# A nanobody against a DUF1491 protein, mutation by mutation

Let us begin with an arginine. It sat on a helix of our target, a bacterial DUF1491 family protein, and the starting nanobody met it with a salt bridge, a hydrogen bond and close packing. Every verdict on binding here came from a computed assessment of the interface, and the structures too were predicted rather than measured.

The target: MTDDRIPTEIWVTAVMRQCMTKGIPVTVAHKGAIAAGTVMVKIFVQGQGCKLLNQSRDENGNLGWMDIFDGSLVEERKADDYIRRTTSRDPDIWVVEVEDKSGANPFEGKVF

The starting nanobody: QVQLQESGGGLVQAGGSLRLSCAASGRTSSILVMGWFRQAPGKEREFVTAILWRPGGTNYADSVKGRFTISRDNAKNTAYLQMNSLKPEDTAVYYCAGDDLFSIKPTKDYDYWGQGTQVTVSS

This is the structural model for those sequences.
Amino acid sequence: MTDDRIPTEIWVTAVMRQCMTKGIPVTVAHKGAIAAGTVMVKIFVQGQGCKLLNQSRDENGNLGWMDIFDGSLVEERKADDYIRRTTSRDPDIWVVEVEDKSGANPFEGKVF
Amino acid sequence: QVQLQESGGGLVQAGGSLRLSCAASGRTSSILVMGWFRQAPGKEREFVTAILWRPGGTNYADSVKGRFTISRDNAKNTAYLQMNSLKPEDTAVYYCAGDDLFSIKPTKDYDYWGQGTQVTVSS
């Protein structure tokens, strides 16, 4: 599979469609730059808390995800406050929220 | 508590180079971005560059792009600013900053700041 990037809006839309097909609640909490915005994913693990993953690249340039709270699940209020601070600083990012007991990232990829 | 310590400032002739260092200590796991800012006499502090702590995306102010390079050494918890082709207008106190937001967009809203190191570029 190539590393070529499609416009972010198209990618987000495709992942949202996949979530809907699987019955995974999904929403765009913040719409970012259509072509080149990066993605932050809020994963609400019902009964346990929230995980935030931010799109990033490793030292070889490969796409993956930075776990903002280093593997910890946090209260939704803490995750939402972080999101608000982040989008205020960088309105070009996309924030996608999913609710999934598994804690899986619907965008897939390595977590660094 | 995070503490940032700059070093490497000094006096240099126009066209010369300097390398600044910013060593982080304390609870460094809370730092997800490090940046360099500068403040010339009589001016407001301005963004110079930032680097995401892992895996290291960067952003540069237009005025330094191509001349300055930010880098990091994870083992030493240290960020570096390589400053080449220095101009008199680069004269300023340079500040290292760190923050817990994972973003390289220009902002002065960082949580942690160093004391600053003077860079003077003579013509």

Numbering ran sequentially along each chain, without an antibody scheme, making our arginine Arg89. The binder's CDR3 loop covered it and nearby Tyr82 and Arg85, while CDR1 reached target Ile68 and CDR2 lay against target Arg57, Asp58 and Phe112. Each candidate carried binder mutations made in the working design, the best sequence up to that point, and was compared with it.

## Proline 55 to leucine, phenylalanine 102 to isoleucine

This candidate was predicted to bind more weakly than the start. In CDR2, Leu55 traded packing against target Arg57 and Asp58 for Met66 and a backbone hydrogen bond with Glu59. In CDR3, Ile102 lost target Ser56 but rested against Tyr82. Binder Arg54 gained hydrogen bonds while Leu32 left target Ile68, so the contacts offered no clear explanation.

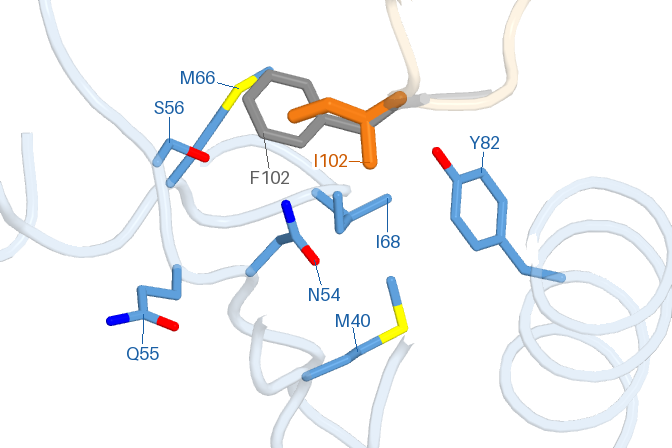
Phenylalanine 102 to isoleucine, with the old side chain gray, the new one orange, and target residues including Asn54, Met66, Ile68 and Tyr82 blue. In every panel, a dashed line is a polar contact in that particular model; the description keeps to bonds found in a majority of the models.

## Leucine 32 to lysine, phenylalanine 102 to alanine

Together these gave a large predicted gain. In CDR1, Leu32 had simply leaned on target Ile68. Lysine, a hydrocarbon stalk with a positive tip, kept that contact and added Met66, a hydrogen bond to the Ile68 backbone and a salt bridge with Asp70. Ala102 gave up most of the ring's packing, but its backbone now bonded to target Asn54 as well as Tyr82.

Elsewhere, binder Pro55 and Gly57 formed backbone bonds with target Glu59 and Arg57, respectively, and framework Arg72 paired with Glu59. Perhaps removing the ring let the binder settle closer, though neither mutation could be credited alone. This became the working design.

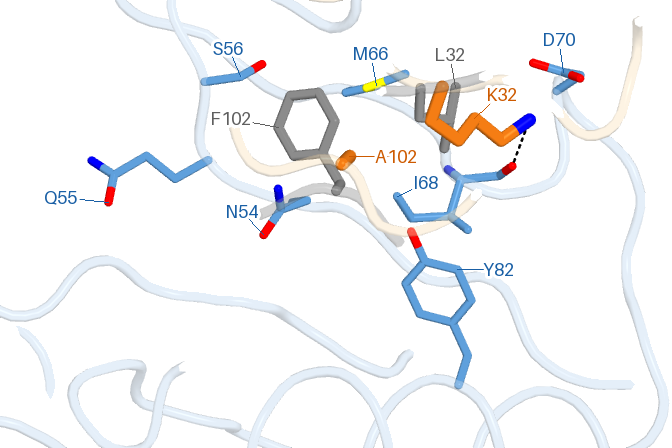
Phenylalanine 102 to alanine and leucine 32 to lysine, near target Asn54, Met66, Ile68, Asp70 and Tyr82.

## Leucine 52 to glutamate, proline 55 to leucine

The result was a poorer predicted binder. Leu52, in CDR2, had only grazed the target, whereas Glu52 lay against its Met66, and Leu55 added target Ser56 and Arg57. However, binder Lys32 and Ala102 both lost Met66. The new residues may have displaced useful packing, and a carboxylate was an unlikely partner for methionine.

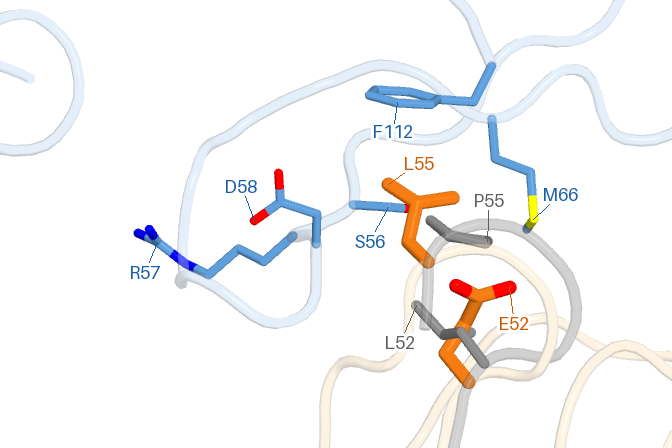
Proline 55 to leucine and leucine 52 to glutamate, beside target Ser56, Arg57, Met66 and Phe112.

## Leucine 52 to valine, lysine 105 to alanine

This pair was computed to be strongly unfavorable. In CDR3, Lys105 had formed salt bridges with target Asp90 and Asp92; alanine still touched Asp90 but had no charge to offer. That was a likely cost, although Val52 also moved onto target Met66, binder Lys32 left it, and Pro55 lost its bond to target Glu59.

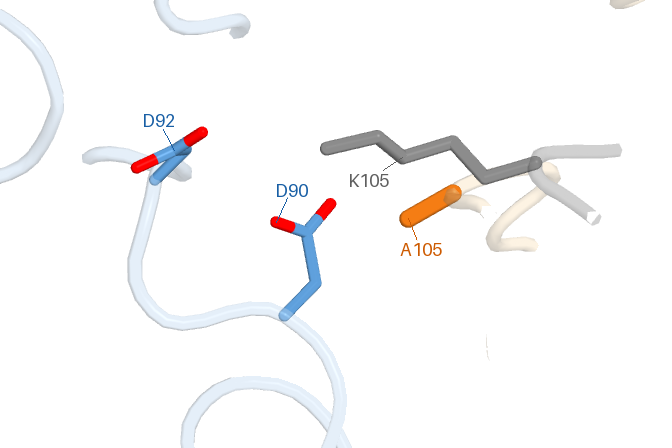
Lysine 105 to alanine, facing target Asp90 and Asp92.

## Proline 55 to histidine, lysine 105 to histidine

A large predicted loss followed. The binder could not be placed reliably, leaving no new contacts to read. Histidine, mostly neutral, probably could not replace lysine between target Asp90 and Asp92, and it may also have fitted badly where proline had met target Met66 and Phe112.

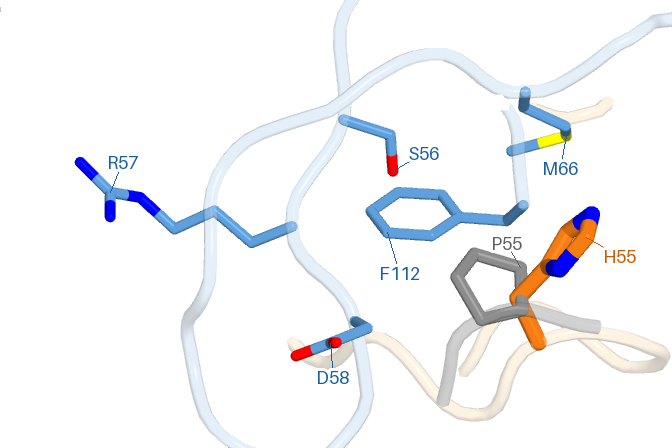
Proline 55 to histidine, with target Asp58, Met66 and Phe112.

## Serine 29 to asparagine, proline 55 to alanine

Predicted binding was essentially unchanged, and the working design stayed. In CDR1, Asn29 merely brushed target Asp70, as serine had. Ala55 held target Met66 and Phe112 but gave up Asp58 and the Glu59 bond. New packing by binder Leu52 and Arg54 may have compensated.

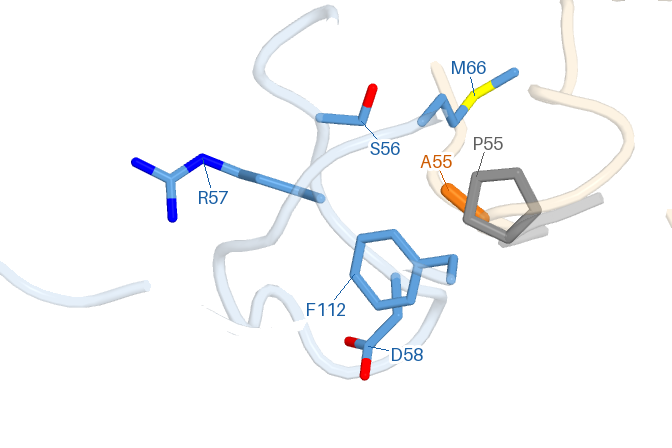
Proline 55 to alanine, near target Asp58, Met66 and Phe112.

## Glycine 56 to aspartate, glycine 57 to histidine

Replacing these CDR2 glycines was predicted to diminish binding. Asp56 gained packing against target Arg57, but His57 lost glycine's backbone bond to that residue. The binder also lost the Arg54 salt bridge to target Asp70, and Pro55 released target Glu59 and Phe112. The loop may have needed glycine's freedom to lie along the target strand.

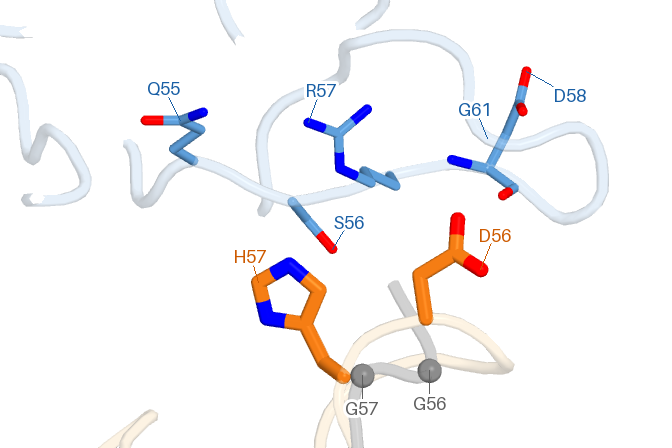
Glycine 56 to aspartate and glycine 57 to histidine near target Ser56, Arg57 and Asp58, with the old binder laid onto the new pose.

## Aspartate 100 to alanine, leucine 101 to glutamine

These CDR3 mutations brought a predicted loss. Ala100 retained the backbone bond to target Tyr82 but forfeited the salt bridge with Arg85. Gln101 preserved leucine's packing and added hydrogen bonds to target Tyr82 and Thr86, while binder Asp111 paired with Arg89. Those additions apparently did not repay the missing charge or the cost of taking an amide out of water.

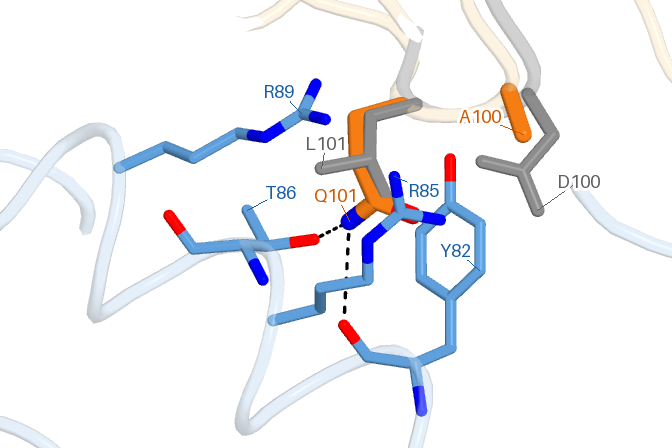
Leucine 101 to glutamine and aspartate 100 to alanine, against target Tyr82, Arg85, Thr86 and Arg89.

## Arginine 54 to aspartate, lysine 105 to arginine

This candidate was predicted to bind far more weakly. Arg105 reproduced lysine's salt bridges with target Asp90 and Asp92, so suspicion fell on CDR2. There, Asp54 lost arginine's bridge to target Asp70 and only skimmed Met66, plausibly because attraction had become repulsion.

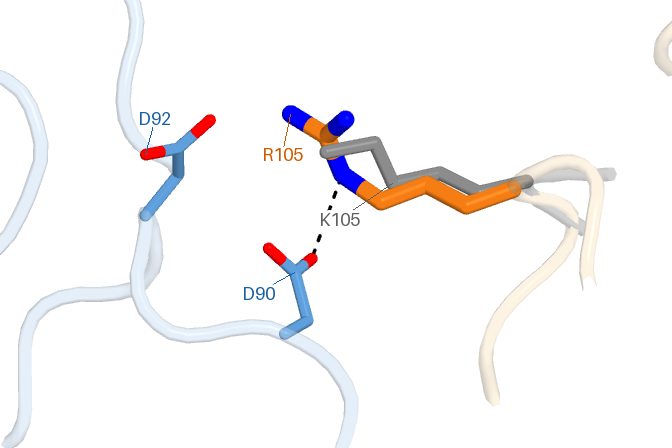
Lysine 105 to arginine, beside target Asp90 and Asp92.

## Aspartate 99 to leucine, alanine 102 to leucine

The two leucines made a much poorer predicted binder, with no dependable binding geometry. Leu99 could not replace aspartate's salt bridge with target Arg89. Leu102 may also have crowded the spot where alanine's backbone had reached target Asn54 and Tyr82.

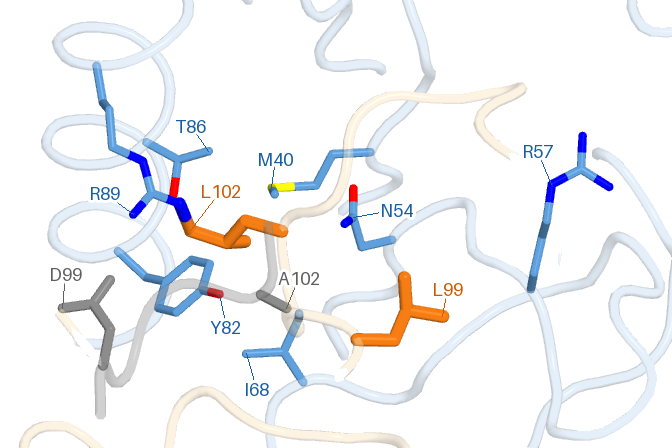
Alanine 102 to leucine and aspartate 99 to leucine, with target Asn54, Ile68, Tyr82 and Arg89.

## Proline 55 to glutamate, glycine 56 to asparagine

Here the predicted loss was large. Glu55 hydrogen-bonded to target Ser56 but lacked proline's bond to Glu59, and Asn56 took over the backbone link to target Arg57 from binder Gly57. Farther away, Lys32 and Ala102 lost their hydrogen bonds to target Ile68 and Asn54, suggesting that a shift in CDR2 had unsettled the other loops.

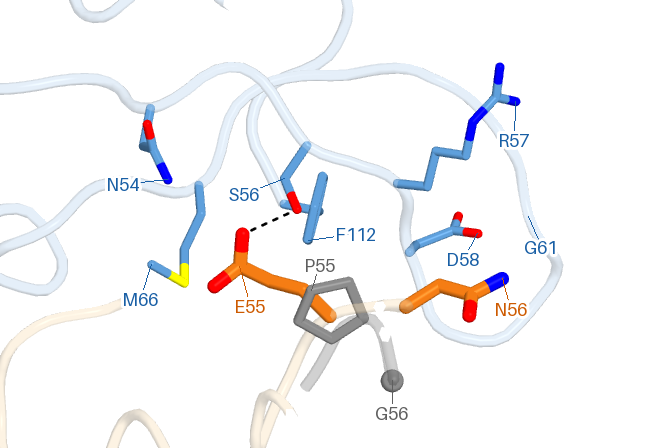
Proline 55 to glutamate and glycine 56 to asparagine near target Ser56, Arg57, Met66 and Phe112, with the old binder overlaid on the new pose.

## Glycine 56 to threonine, aspartate 109 to glutamate

These mutations were predicted to diminish binding sharply. In CDR3, Glu109 kept aspartate's backbone bond to target Arg89. Thr56 gained a backbone bond with target Arg57, but neighboring Pro55 let go of target Asp58 and Glu59, and Lys32 left Met66. A branched side chain may have distorted the CDR2 turn.

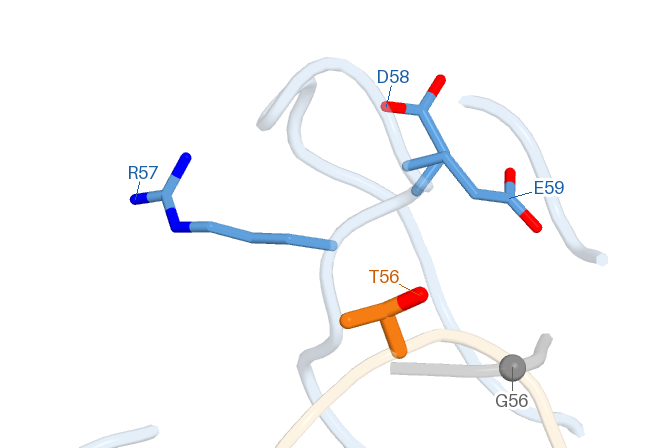
Glycine 56 to threonine, alongside target Arg57, Asp58 and Glu59.

## Proline 55 to glycine, alanine 102 to phenylalanine

The combination was computed to be highly unfavorable. Gly55 abandoned proline's packing against target Met66 and Phe112. Phe102 recovered its original contacts but lost the backbone bond to target Asn54. The salt bridges of binder Lys32 and Arg72 disappeared too, as did the Gly57 backbone bond, consistent with the ring propping the surfaces apart or with a slacker CDR2.

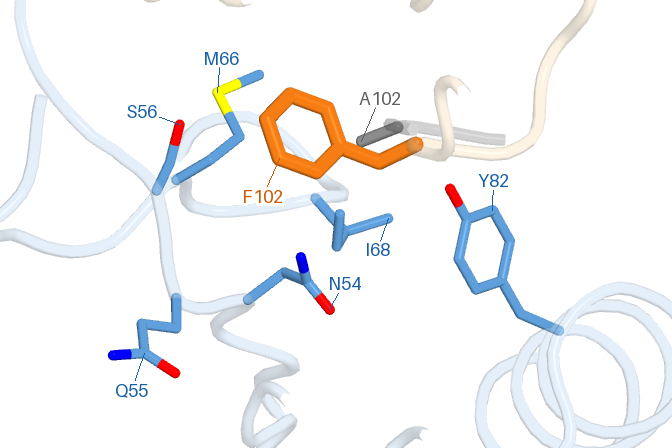
Alanine 102 to phenylalanine, among target Asn54, Ser56, Met66, Ile68 and Tyr82.

## Lysine 32 to phenylalanine, aspartate 111 to glutamine

Weaker binding was predicted for this pair. Phe32 covered target Met66 and Ile68 but could supply neither lysine's hydrogen bond nor its bridge to Asp70, and binder Arg54 lost Asp70 as well. Position 111 in CDR3 had little contact before or after, which pointed to the missing lysine tip as the likelier cause.

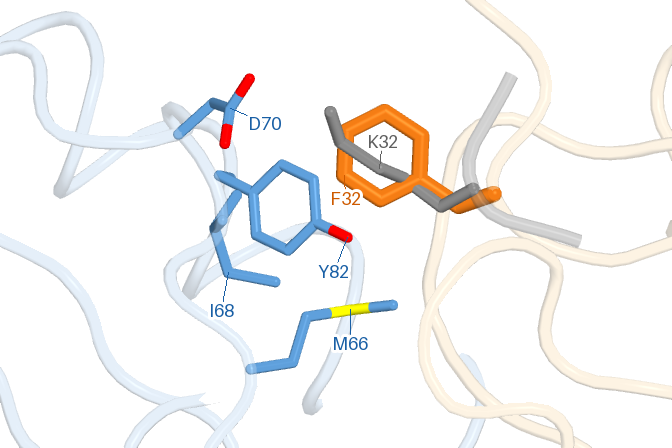
Lysine 32 to phenylalanine, near target Met66, Ile68 and Asp70.

## Arginine 54 to lysine, proline 55 to alanine

This candidate was predicted to bind more tightly and became the working design. Lys54 maintained the bridge to target Asp70. Ala55 kept target Met66 and Phe112 while losing Asp58 and Glu59, and binder Leu52 settled against target Ser56 and Met66. Recall that Ala55 had produced similar packing alongside Asn29 with no net benefit. Lysine, alone or with alanine, therefore seemed to matter, though the contacts did not show why.

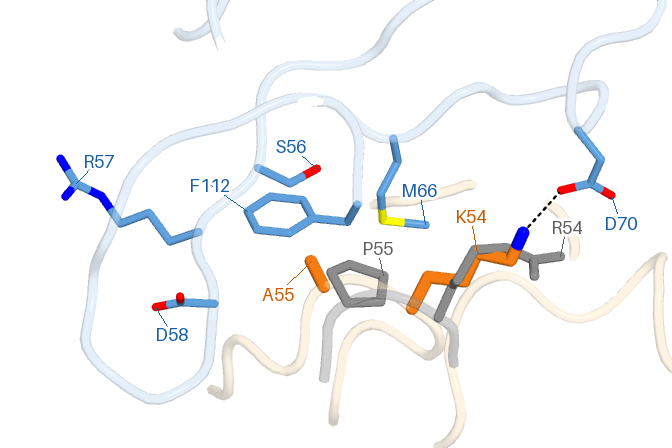
Proline 55 to alanine and arginine 54 to lysine, with target Met66, Asp70 and Phe112.

## Leucine 52 to lysine, glycine 57 to asparagine

The outcome was a steep predicted loss, and the modelled complex was too uncertain to interpret. Leu52 had rested on target Ser56 and Met66, where a charge may have been unwelcome. Asparagine may also have disturbed the backbone pairing between binder Gly57 and target Arg57.

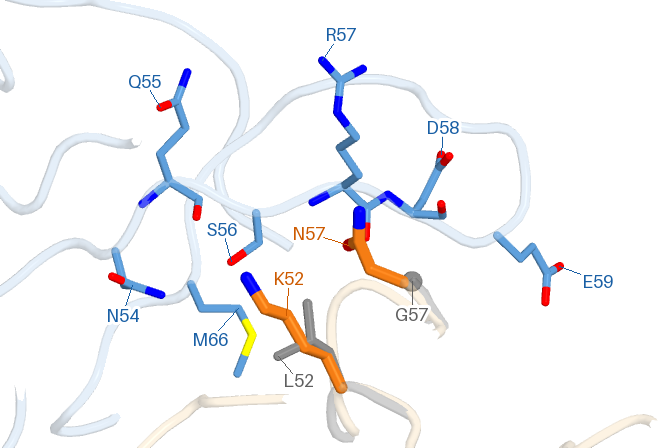
Leucine 52 to lysine and glycine 57 to asparagine, laid onto the earlier design's pose near target Ser56, Arg57 and Met66.

## Glycine 57 to proline, leucine 101 to arginine

This was a far poorer predicted binder. Pro57 lay against target Ser56 and Arg57 but lost glycine's backbone bond, perhaps because proline has no amide hydrogen. Arg101 put a positive charge beside target Arg85 and Arg89, where leucine had offered neutral packing. Either problem could have outweighed a new hydrogen bond from binder Ser103 to target Asp90.

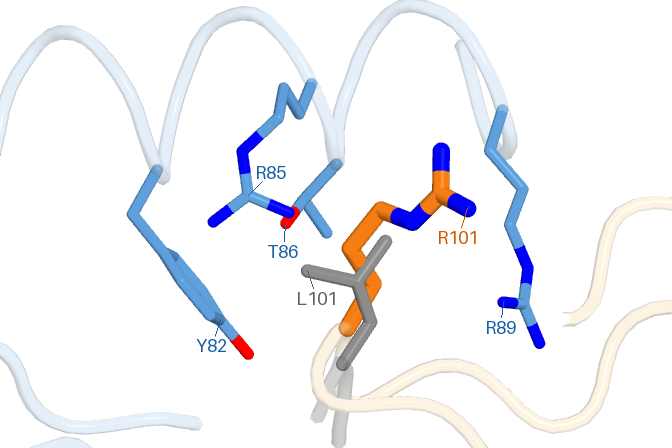
Leucine 101 to arginine, facing target Tyr82, Arg85, Thr86 and Arg89.

## Alanine 102 to phenylalanine, aspartate 109 to serine

Binding was predicted to be much weaker. Ser109 preserved the backbone bond to target Arg89, and this time Phe102 kept the bonds to both Asn54 and Tyr82. But as the ring reached target Ile68, binder Lys32 lost its hold on Ile68 and Met66. The two side chains may have competed for one patch.

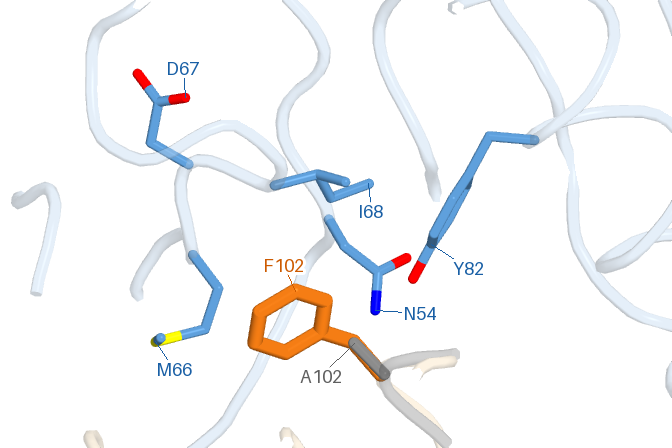
Alanine 102 to phenylalanine, beside target Asn54, Met66, Ile68 and Tyr82.

## Alanine 55 to asparagine, leucine 101 to isoleucine

The pair was computed to be unfavorable. Asn55 exchanged target Met66 for contact with Asp58 and hydrogen bonds with Ser56 and Glu59, while Ile101 added target Thr86 to leucine's contacts. The cost may have lain partly elsewhere, since binder Lys32, Leu52 and Gly57 lost target Met66, Ser56 and Arg57, respectively.

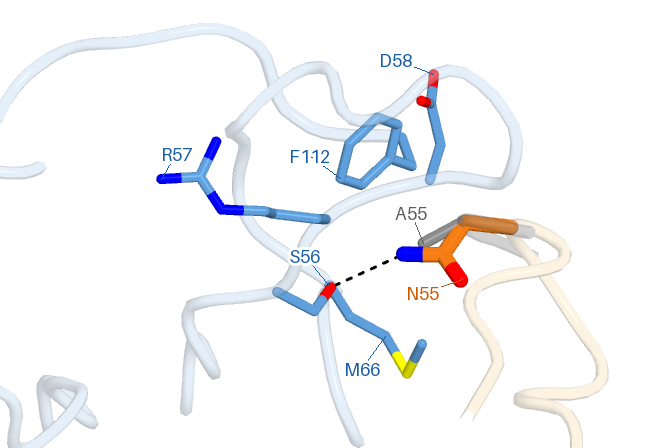
Alanine 55 to asparagine, near target Ser56, Asp58, Met66 and Phe112.

## What this target wanted from a binder

The best design overall carried leucine 32 to lysine, arginine 54 to lysine, proline 55 to alanine and phenylalanine 102 to alanine. It was predicted to bind far more tightly than the start, through a confidently modelled interface.

Its sequence: QVQLQESGGGLVQAGGSLRLSCAASGRTSSIKVMGWFRQAPGKEREFVTAILWKAGGTNYADSVKGRFTISRDNAKNTAYLQMNSLKPEDTAVYYCAGDDLASIKPTKDYDYWGQGTQVTVSS

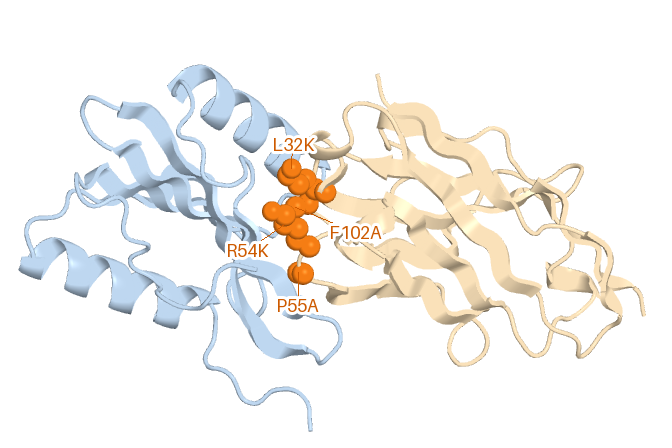
The final complex, with the target pale blue, the binder pale orange and the side chains that differ from the start as orange spheres.

What should we take away? Mutations came in pairs, so lessons about single positions remained inferences. The predictions favored matching charges: binder lysines at 32 and 54 for target Asp70, a positive residue at 105 for Asp90 and Asp92, Arg72 for Glu59, and aspartates at 99 and 100 for Arg89 and Arg85. Binder Leu101, Thr107 and the Asp109 backbone completed the grip on our opening arginine.

Around target Met66, they favored modest nonpolar side chains on the binder: leucine at 52, alanine or proline at 55, and alanine at 102, whose backbone reached target Asn54 and Tyr82. Glycines at binder positions 56 and 57 suited the close approach to the target strand. The predictions went against candidates that replaced those glycines, restored bulk at 102, put a charge at 52 or 101, or removed a salt-bridging charge, even when new contacts appeared in exchange.